Shaping a minibinder against a DHHA1 domain protein

One arginine stands out at this site, flanked by acidic side chains of the starting binder. It belongs to the target, a DHHA1 domain-containing protein from Thermoplasmatales. Every structure and verdict here comes from computation, not from measured binding.

Target: MLSSIIDGNGKMGKNSVPVAYFLGFENLKQEMETNWKLFKTKIIDYTYRSLGEMFSTPHISYFYAPESEMAGAISGILMLYLADQTKPVIGFSVGKDETKVSSRGTRKLVSRGLNLSLVMRDASAAVGGSGGGHDIAAGAVIPKGKEIQFLETAEKIIETQIGKVQAKAR

Starting minibinder, 71 residues: SRDKEKAEAVIEVLENYKEDKDDEEKDKVDFLIFEVEEFRGNIRLAAAIVFSIAEIFGYKELIEKIKEALQ

In silico complex, binder last:
């Protein structure tokens, strides 16, 4: 089901982007085509697994990303297509000493008052990290092990921004 | 750097494509822009991720425009 939704008309019939682009740069062409296929496969697989393992609070959908380079991509696909559209998606990439945080929303959420730049800035600062970005897409770095404390602060901020109307409607 | 120059060229393509789109389409294009911005120091990684997402979204023509900007 997910693969059929994603595979809408993604095959490149007359689109020669992989072929024509790579013909001019033999070593680069092979490296990019291999990386592209690997990243596409990983993105699809990790998005499917993240959807099945996603956690939910009243105002946040969140997951743990297997690889930090994929967290933004997974968060965006989840937010735009698969997750509950009434709340933003937050992804955690837990590293050795730090956790990288991605967050994604939509223009519809922003029109309701969401500002993820402020969420990431203030929730990360509360746990000794730092963050920022755009109102619809933002990130942070926090100390490893502070993910739940980060979420508690983020939940309060998002509730203030958008959630009192949504919470009453539940 | 050359990677940063290419990243900015790709972002310009995406910004221009976005101008006349509705909000749902703008959200998708902004998503691609943010991925390029995050990895602008490594255009090979950024391109692999962006082409993967754009193909998932069915953006055949946009992929061609991005390819031209990378040359």
């Amino acid at each position: 089901m997910l693969s059929s939704i994603i595979d809408g008309n993604g095959k490149m019939g007359k689109n020669s982007v992989p072929v024509a682009y790579f013909l001019g740069f033999e070593n680069l062409k092979q490296e990019m085509e291999t990386n592209w296929k690997l990243f596409k496969t990983k993105i699809i697989d990790y998005t499917y697994r993240s959807l099945g393992e996603m956690f939910s609070t009243p105002h946040i959908s969140y997951f743990y990303a297997p690889e930090s380079e994929m967290a933004g991509a997974i968060s965006g696909i989840l937010m735009l297509y698969l997750a509950d559209q009434t709340k933003p998606v937050i992804g955690f990439s837990v590293g050795k000493d730090e956790t990288k945080v991605s967050s994604r929303g939509t223009r519809k959420l922003v029109s309701r008052g969401l500002n993820l730049s402020l969420v990431m800035r203030d929730a990360s600062a509360a746990v000794g990290g730092s963050g920022g970005g755009h109102d619809i897409a933002a990130g942070a770095v926090i100390p490893k092990g502070k993910e739940i404390q980060f979420l508690e602060t983020a939940e309060k901020i998002i509730e203030t921004q958008i959630g009192k109307v949504q919470a009453k409607a539940r | 750097s050359r990677d940063k120059e290419k990243a900015e060229a790709v972002i310009e393509v995406l910004e221009n494509y976005k101008e006349d789109k509705d909000d749902e389409e703008k959200d998708k294009v902004d998503f691609l822009i943010f991925e390029v911005e995050e990895f602008r120091g490594n255009i090979r990684l950024a391109a692999a991720i962006v082409f993967s997402i754009a193909e998932i979204f069915g953006y055949k023509e946009l992929i061609e425009k991005i390819k031209e900007a990378l040359q």

That arginine is target R107. Binder helix 2 runs past it, while helix 3 lies against target W36, F39 and K40. Below, residues are the binder's unless marked as the target's. Each round is compared with the baseline, the best design so far, and swaps carry forward only when they improve on it.

Q: In round 1, are D to V at position 27, R to I at 44 and K to S at 60 a predicted downgrade?

A: Yes, a large one. V27 gives up the aspartate's salt bridge and hydrogen bond to target R107, and I44 loses a salt bridge to target E31. Position 60 makes no lasting contact either way. The binder shifts, plausibly because those charged anchors are gone.

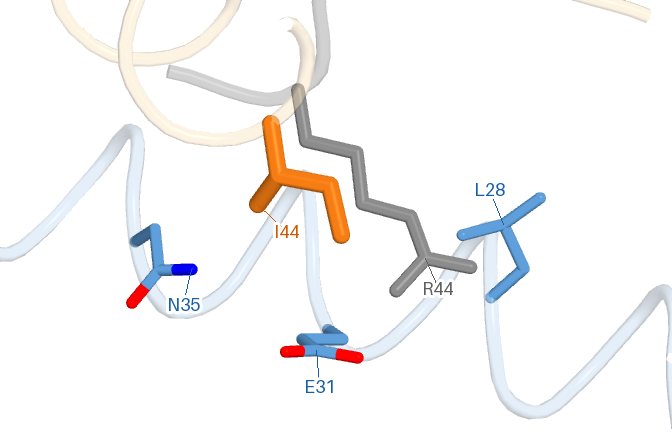
R to I at position 44 near target L28, E31 and N35, with the old side chain gray, the new orange and the target blue. In every panel, a dashed line is a polar contact in that particular model; some don't hold up in repeat predictions, and the text doesn't count them.

Q: Are D to T at position 27, D to E at 30 and E to L at 35 likely to hurt the interaction?

A: Yes, severely, and the binder can no longer be placed reliably. The original acids pair with target R107 and R104. Two of the swaps remove that charge, though none is tested alone.

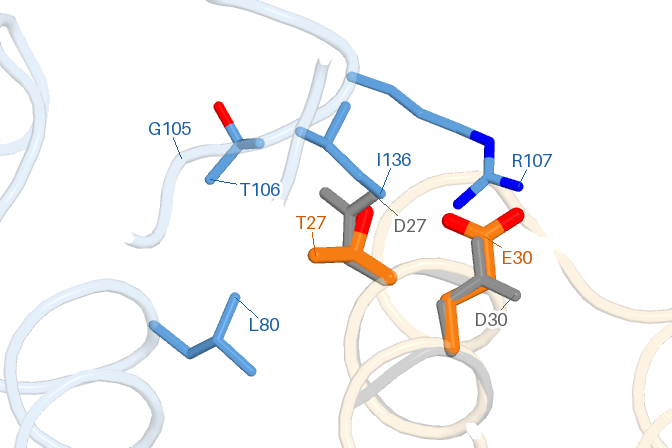
D to T at position 27 and D to E at 30, overlaid on the earlier pose near target T106 and R107.

Q: Does F to G at position 39 reduce predicted binding?

A: Yes, it does. The ring rests against target E69, which glycine cannot reach. Glycine may also loosen helix 2.

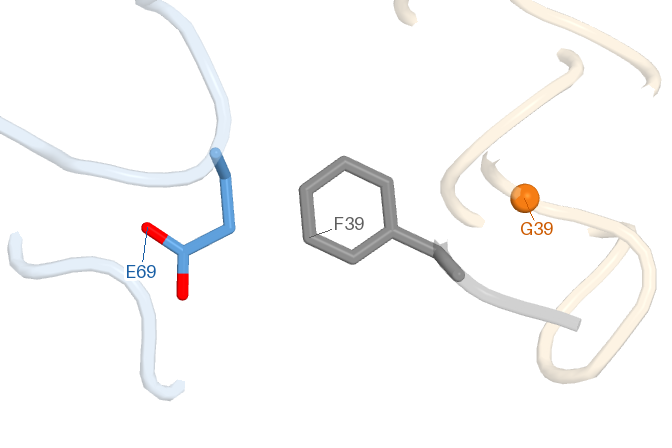
F to G at position 39 beside target E69.

Q: Would A to N at position 48 compromise the binder's hold?

A: Unlikely; the modelled hold tightens, giving a new baseline. Alanine in helix 3 touches target N35 and F39, whereas asparagine meets target W36 and F39 as the binder shifts. No new hydrogen bond appears, so the benefit may be one of fit.

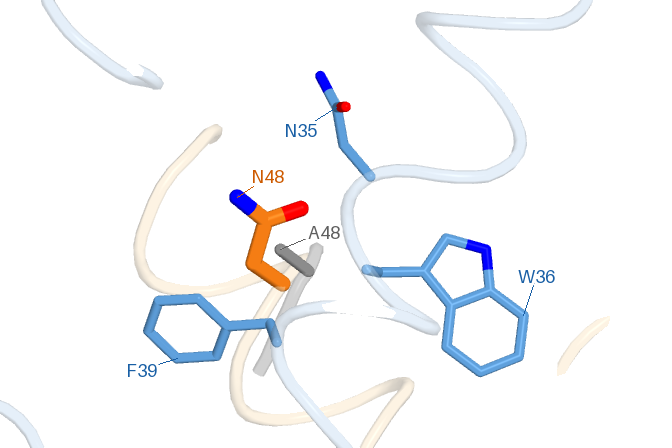
A to N at position 48 among target N35, W36 and F39.

Q: Should F to H at position 39, F to L at 57 and K to M at 67 count as a predicted downgrade?

A: No, an upgrade, and all three join the baseline. H39 still lies against target E69 and adds a hydrogen bond to its backbone. L57 keeps contact with target Y81. M67 brings helix 4 onto target K29 and W36, which the lysine does not engage, while N48 lets go of target W36. The credit cannot be divided.

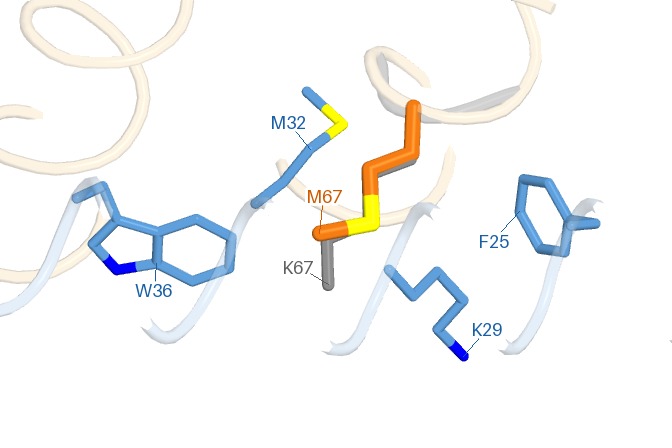
K to M at position 67 near target K29, M32 and W36, with the old binder overlaid on the new pose.

Q: Could I to F at position 49, E to V at 55 and I to F at 56 hurt the interaction?

A: Yes, badly, by prediction. In helix 3, F49 extends beyond target F39 to M70 and A73, while F56 leaves target K40 and I44 for I77. V55 forfeits salt bridges to target K37 and K40. The binder moves and loses hydrogen bonds, suggesting that added bulk does not replace polar pairing.

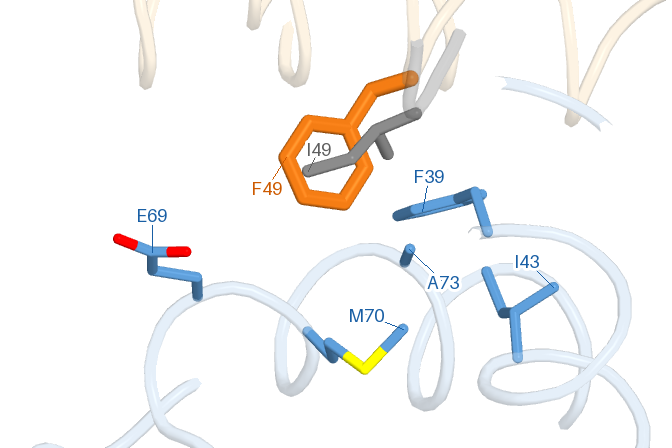
I to F at position 49 among target F39, E69, M70 and A73.

Q: Do L to H at position 45, L to K at 57 and E to D at 68 reduce predicted binding?

A: Yes, sharply. H45 gains a hydrogen bond to the backbone of target E69, K57 still touches target Y81, and position 68 stays out of contact. Helix 3 loses some packing elsewhere. Charge at 57 may be costly, but the contacts do not settle it.

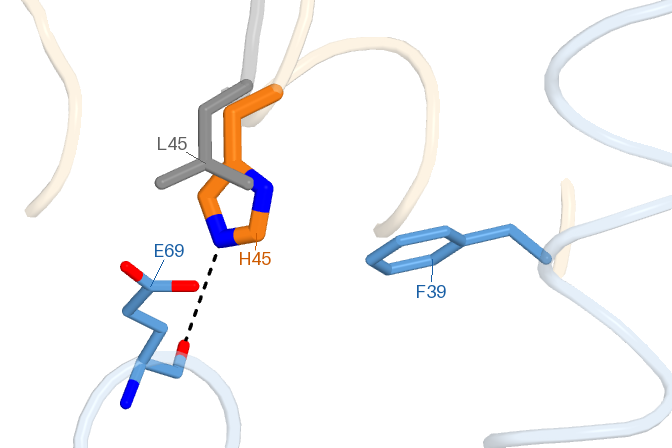
L to H at position 45 beside target F39 and E69.

Q: Would K to P at position 28, E to F at 38 and F to W at 51 compromise the hold?

A: Yes, the modelled hold is much weaker. P28 trades target Y81 for L80 and may distort helix 2. F38 loses a salt bridge to target R104. W51 keeps the phenylalanine's partners, target M32 and W36, but E55 loses its hydrogen bond to the latter.

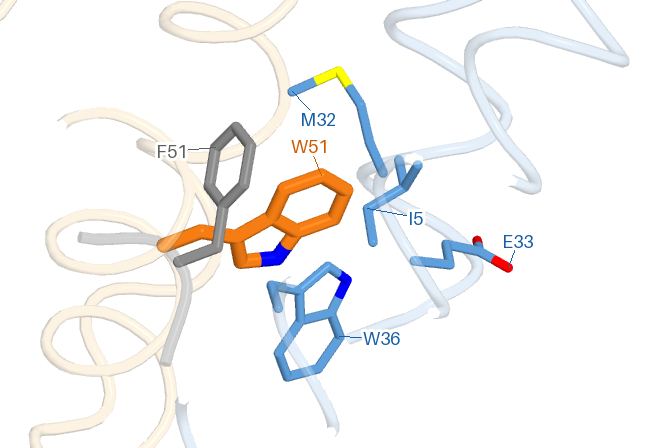
F to W at position 51 near target M32 and W36.

Q: Is F to D at position 31 a predicted downgrade?

A: Yes, a steep one, leaving no trustworthy placement. This helix 2 ring covers target A73, G76, I77 and L80. Such a nonpolar patch probably cannot repay the cost of stripping water from an aspartate.

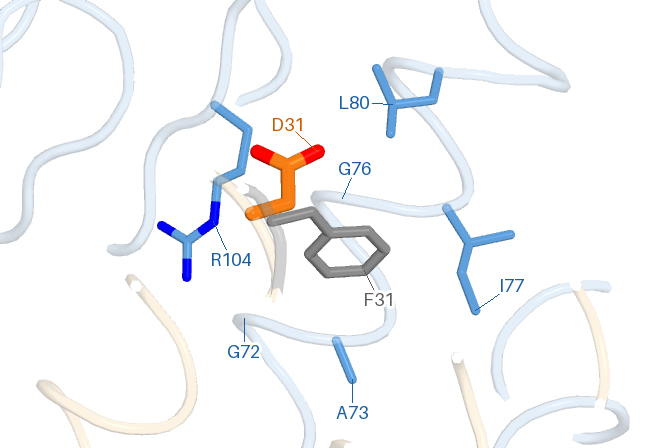
F to D at position 31, overlaid on the earlier pose near target A73, G76, I77 and L80.

Q: Are E to Y at position 35 and E to A at 68 likely to hurt the interaction?

A: Yes, the expected harm is large. Y35 loses the glutamate's salt bridge to target R104 and hydrogen bond to the backbone of target A73. It bonds to the backbone of target E69 instead, apparently displacing H39. Position 68 has no steady partner, so 35 is the likelier cause.

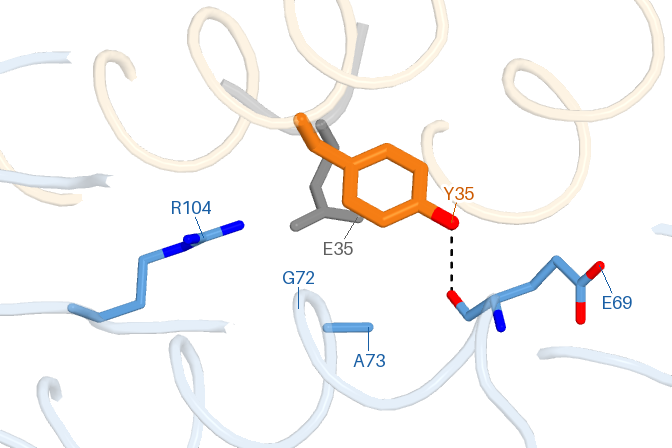
E to Y at position 35 among target E69, G72, A73 and R104.

Q: Does F to W at position 51, on its own, reduce predicted binding?

A: Yes, though less than in round 8. W51 keeps target M32 but loses target W36, and nearby E55 loses its bonds to target W36 and K37. The larger ring seems to fit poorly.

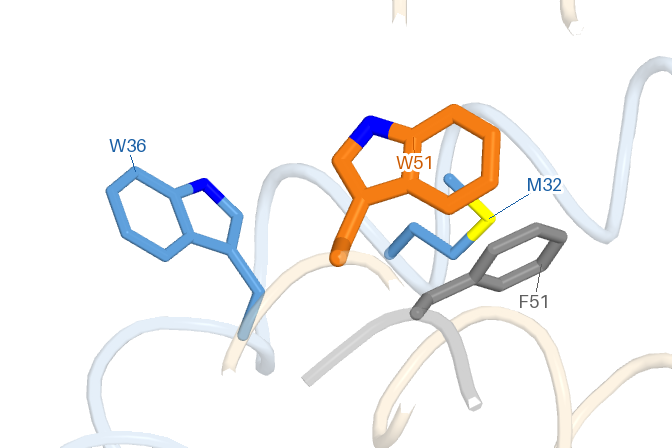
F to W at position 51 beside target M32 and W36.

Q: Would N to L at position 48 and S to A at 52 compromise the hold?

A: Unlikely; the modelled hold stays about the same, so the baseline stands. L48 adds target W36 to its neighbours, while A52 keeps the serine's packing but loses its hydrogen bonds to the backbone of target W36 and K40. These effects may cancel, or both may be small.

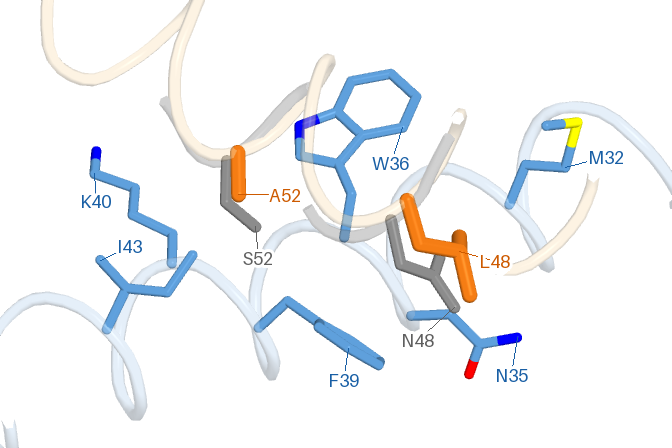
N to L at position 48 and S to A at 52 near target N35, W36, F39 and K40.

Q: Do K to P at position 26, N to V at 48 and I to L at 56 amount to a predicted downgrade?

A: Yes, a major one. V48 adds contact with target W36, and L56 stays on target K40 and I44. Proline lacks a backbone NH, and the main-chain hydrogen bond from position 26 to target R107 disappears, making P26 the leading suspect.

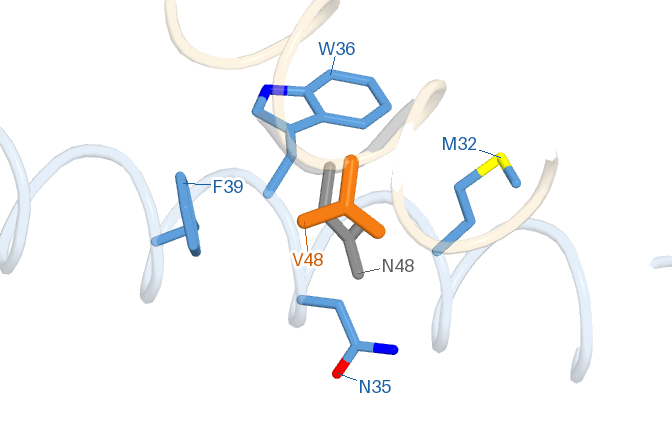
N to V at position 48 near target N35, W36 and F39.

Q: Might K to E at position 18, F to R at 31 and E to Y at 64 hurt the interaction?

A: Yes, heavily, in the prediction. E18 removes a like charge near target R107 but scarcely reaches it. R31 leaves most of the nonpolar patch, touching target L80 and Y81, and Y64 loses a salt bridge to target K29. The binder shifts. As in round 9, charge seems ill suited to position 31.

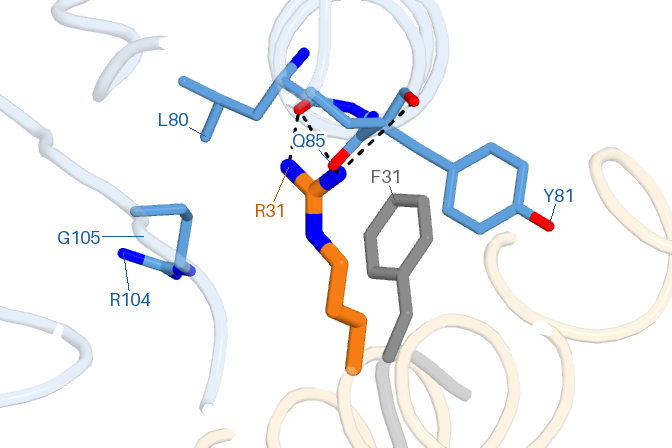
F to R at position 31 near target L80, Y81 and R104, with the old binder overlaid on the new pose.

Q: Do E to K at position 15, N to D at 16 and V to A at 36 reduce predicted binding?

A: No, it holds, and the baseline is unchanged. None of these positions engages the target steadily, before or after.

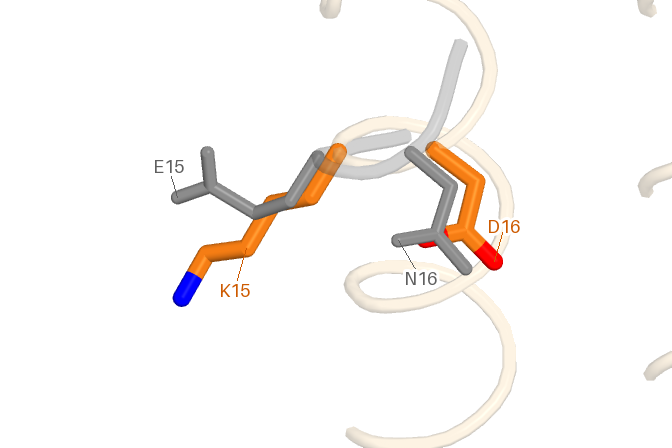
E to K at position 15 and N to D at 16, with no target residue near enough to draw.

Q: Would F to A at position 34 and I to L at 53 compromise the hold?

A: Unlikely; the modelled hold tightens, and both enter the baseline. A34 largely gives up the ring's contacts with target H134, I136 and A137, but D30 and F31 now reach target I136. F31 also leaves target A73 and I77, while L53 keeps the first and gains the second. The pair may let neighbouring side chains settle better.

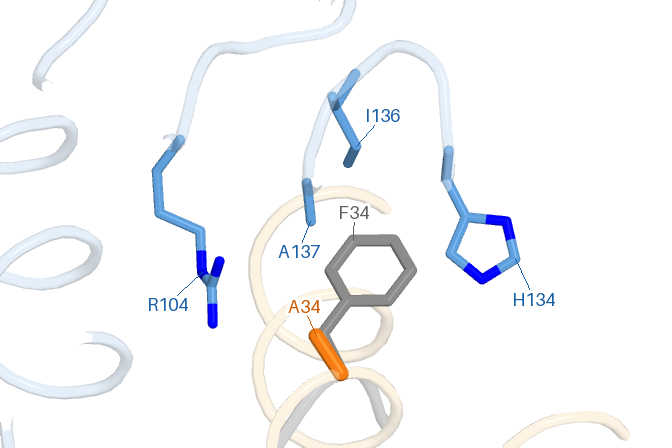
F to A at position 34 near target R104, H134, I136 and A137.

Q: Should D to R at position 23, D to M at 30 and N to R at 48 be considered a predicted downgrade?

A: Yes, a clear one. R48 adds target W36 to its contact with target F39. However, R23 puts positive charge against target R107, and M30 loses its salt bridge to that arginine, as K26 also lets go. Poorer charge matching is a plausible cause.

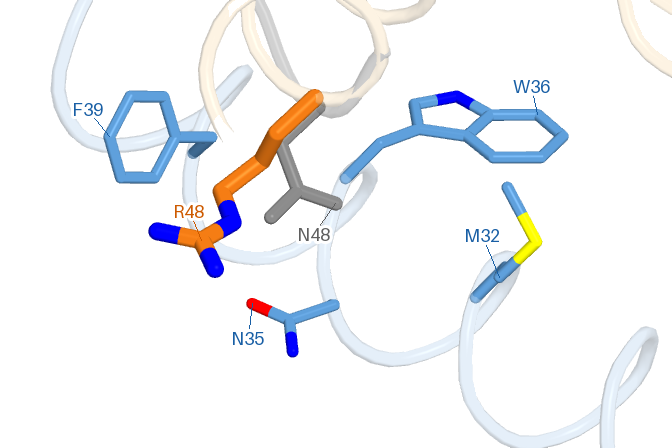
N to R at position 48 near target W36 and F39.

Q: Is L to R at position 57 likely to hurt the interaction?

A: Yes, the predicted loss is large. Leucine nestles against target L80 and Y81, which arginine only grazes, and K28 loses its hydrogen bond to target Y81. Together with the lysine of round 7, this suggests a spot that prefers a nonpolar side chain.

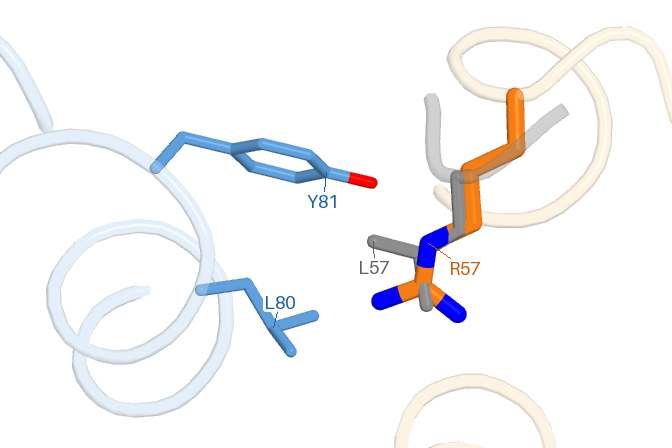
L to R at position 57 beside target L80 and Y81.

The best design carries the swaps of rounds 4, 5 and 16: A34, H39, N48, L53, L57 and M67. Its modelled interface is confident, and it is predicted to do far better than the start.

Final sequence: SRDKEKAEAVIEVLENYKEDKDDEEKDKVDFLIAEVEEHRGNIRLAANIVFSLAEILGYKELIEKIMEALQ

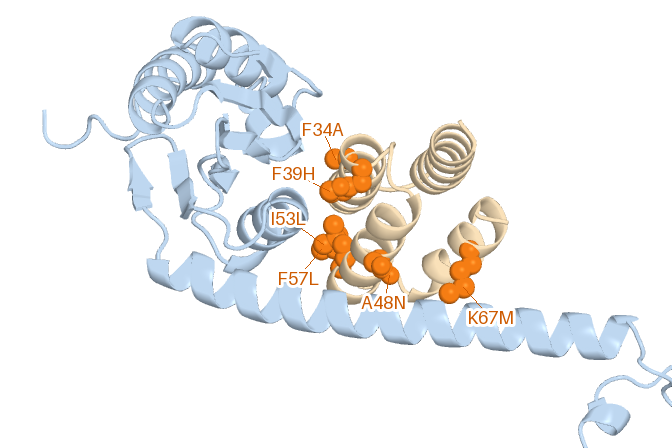
The final complex, with the target pale blue, the binder pale orange and the changed side chains as orange spheres.

The predictions favor acids facing the target's basic residues: D27 and D30 at target R107, E35 and E38 at target R104, and E55 at target K37 and K40. They favor nonpolar F31, L53 and L57 across the target surface from A73 to Y81, and F51 and M67 against target M32 and W36. Position 39 does well with a ring on target E69, asparagine beats alanine at 48, and 34 can be small.

They disfavor charge at 31 or 57, glycine at 39 and tryptophan at 51. With less certainty, since these swaps come in groups, they also argue against removing the paired acids, placing proline at 26 or 28, and enlarging 49 and 56.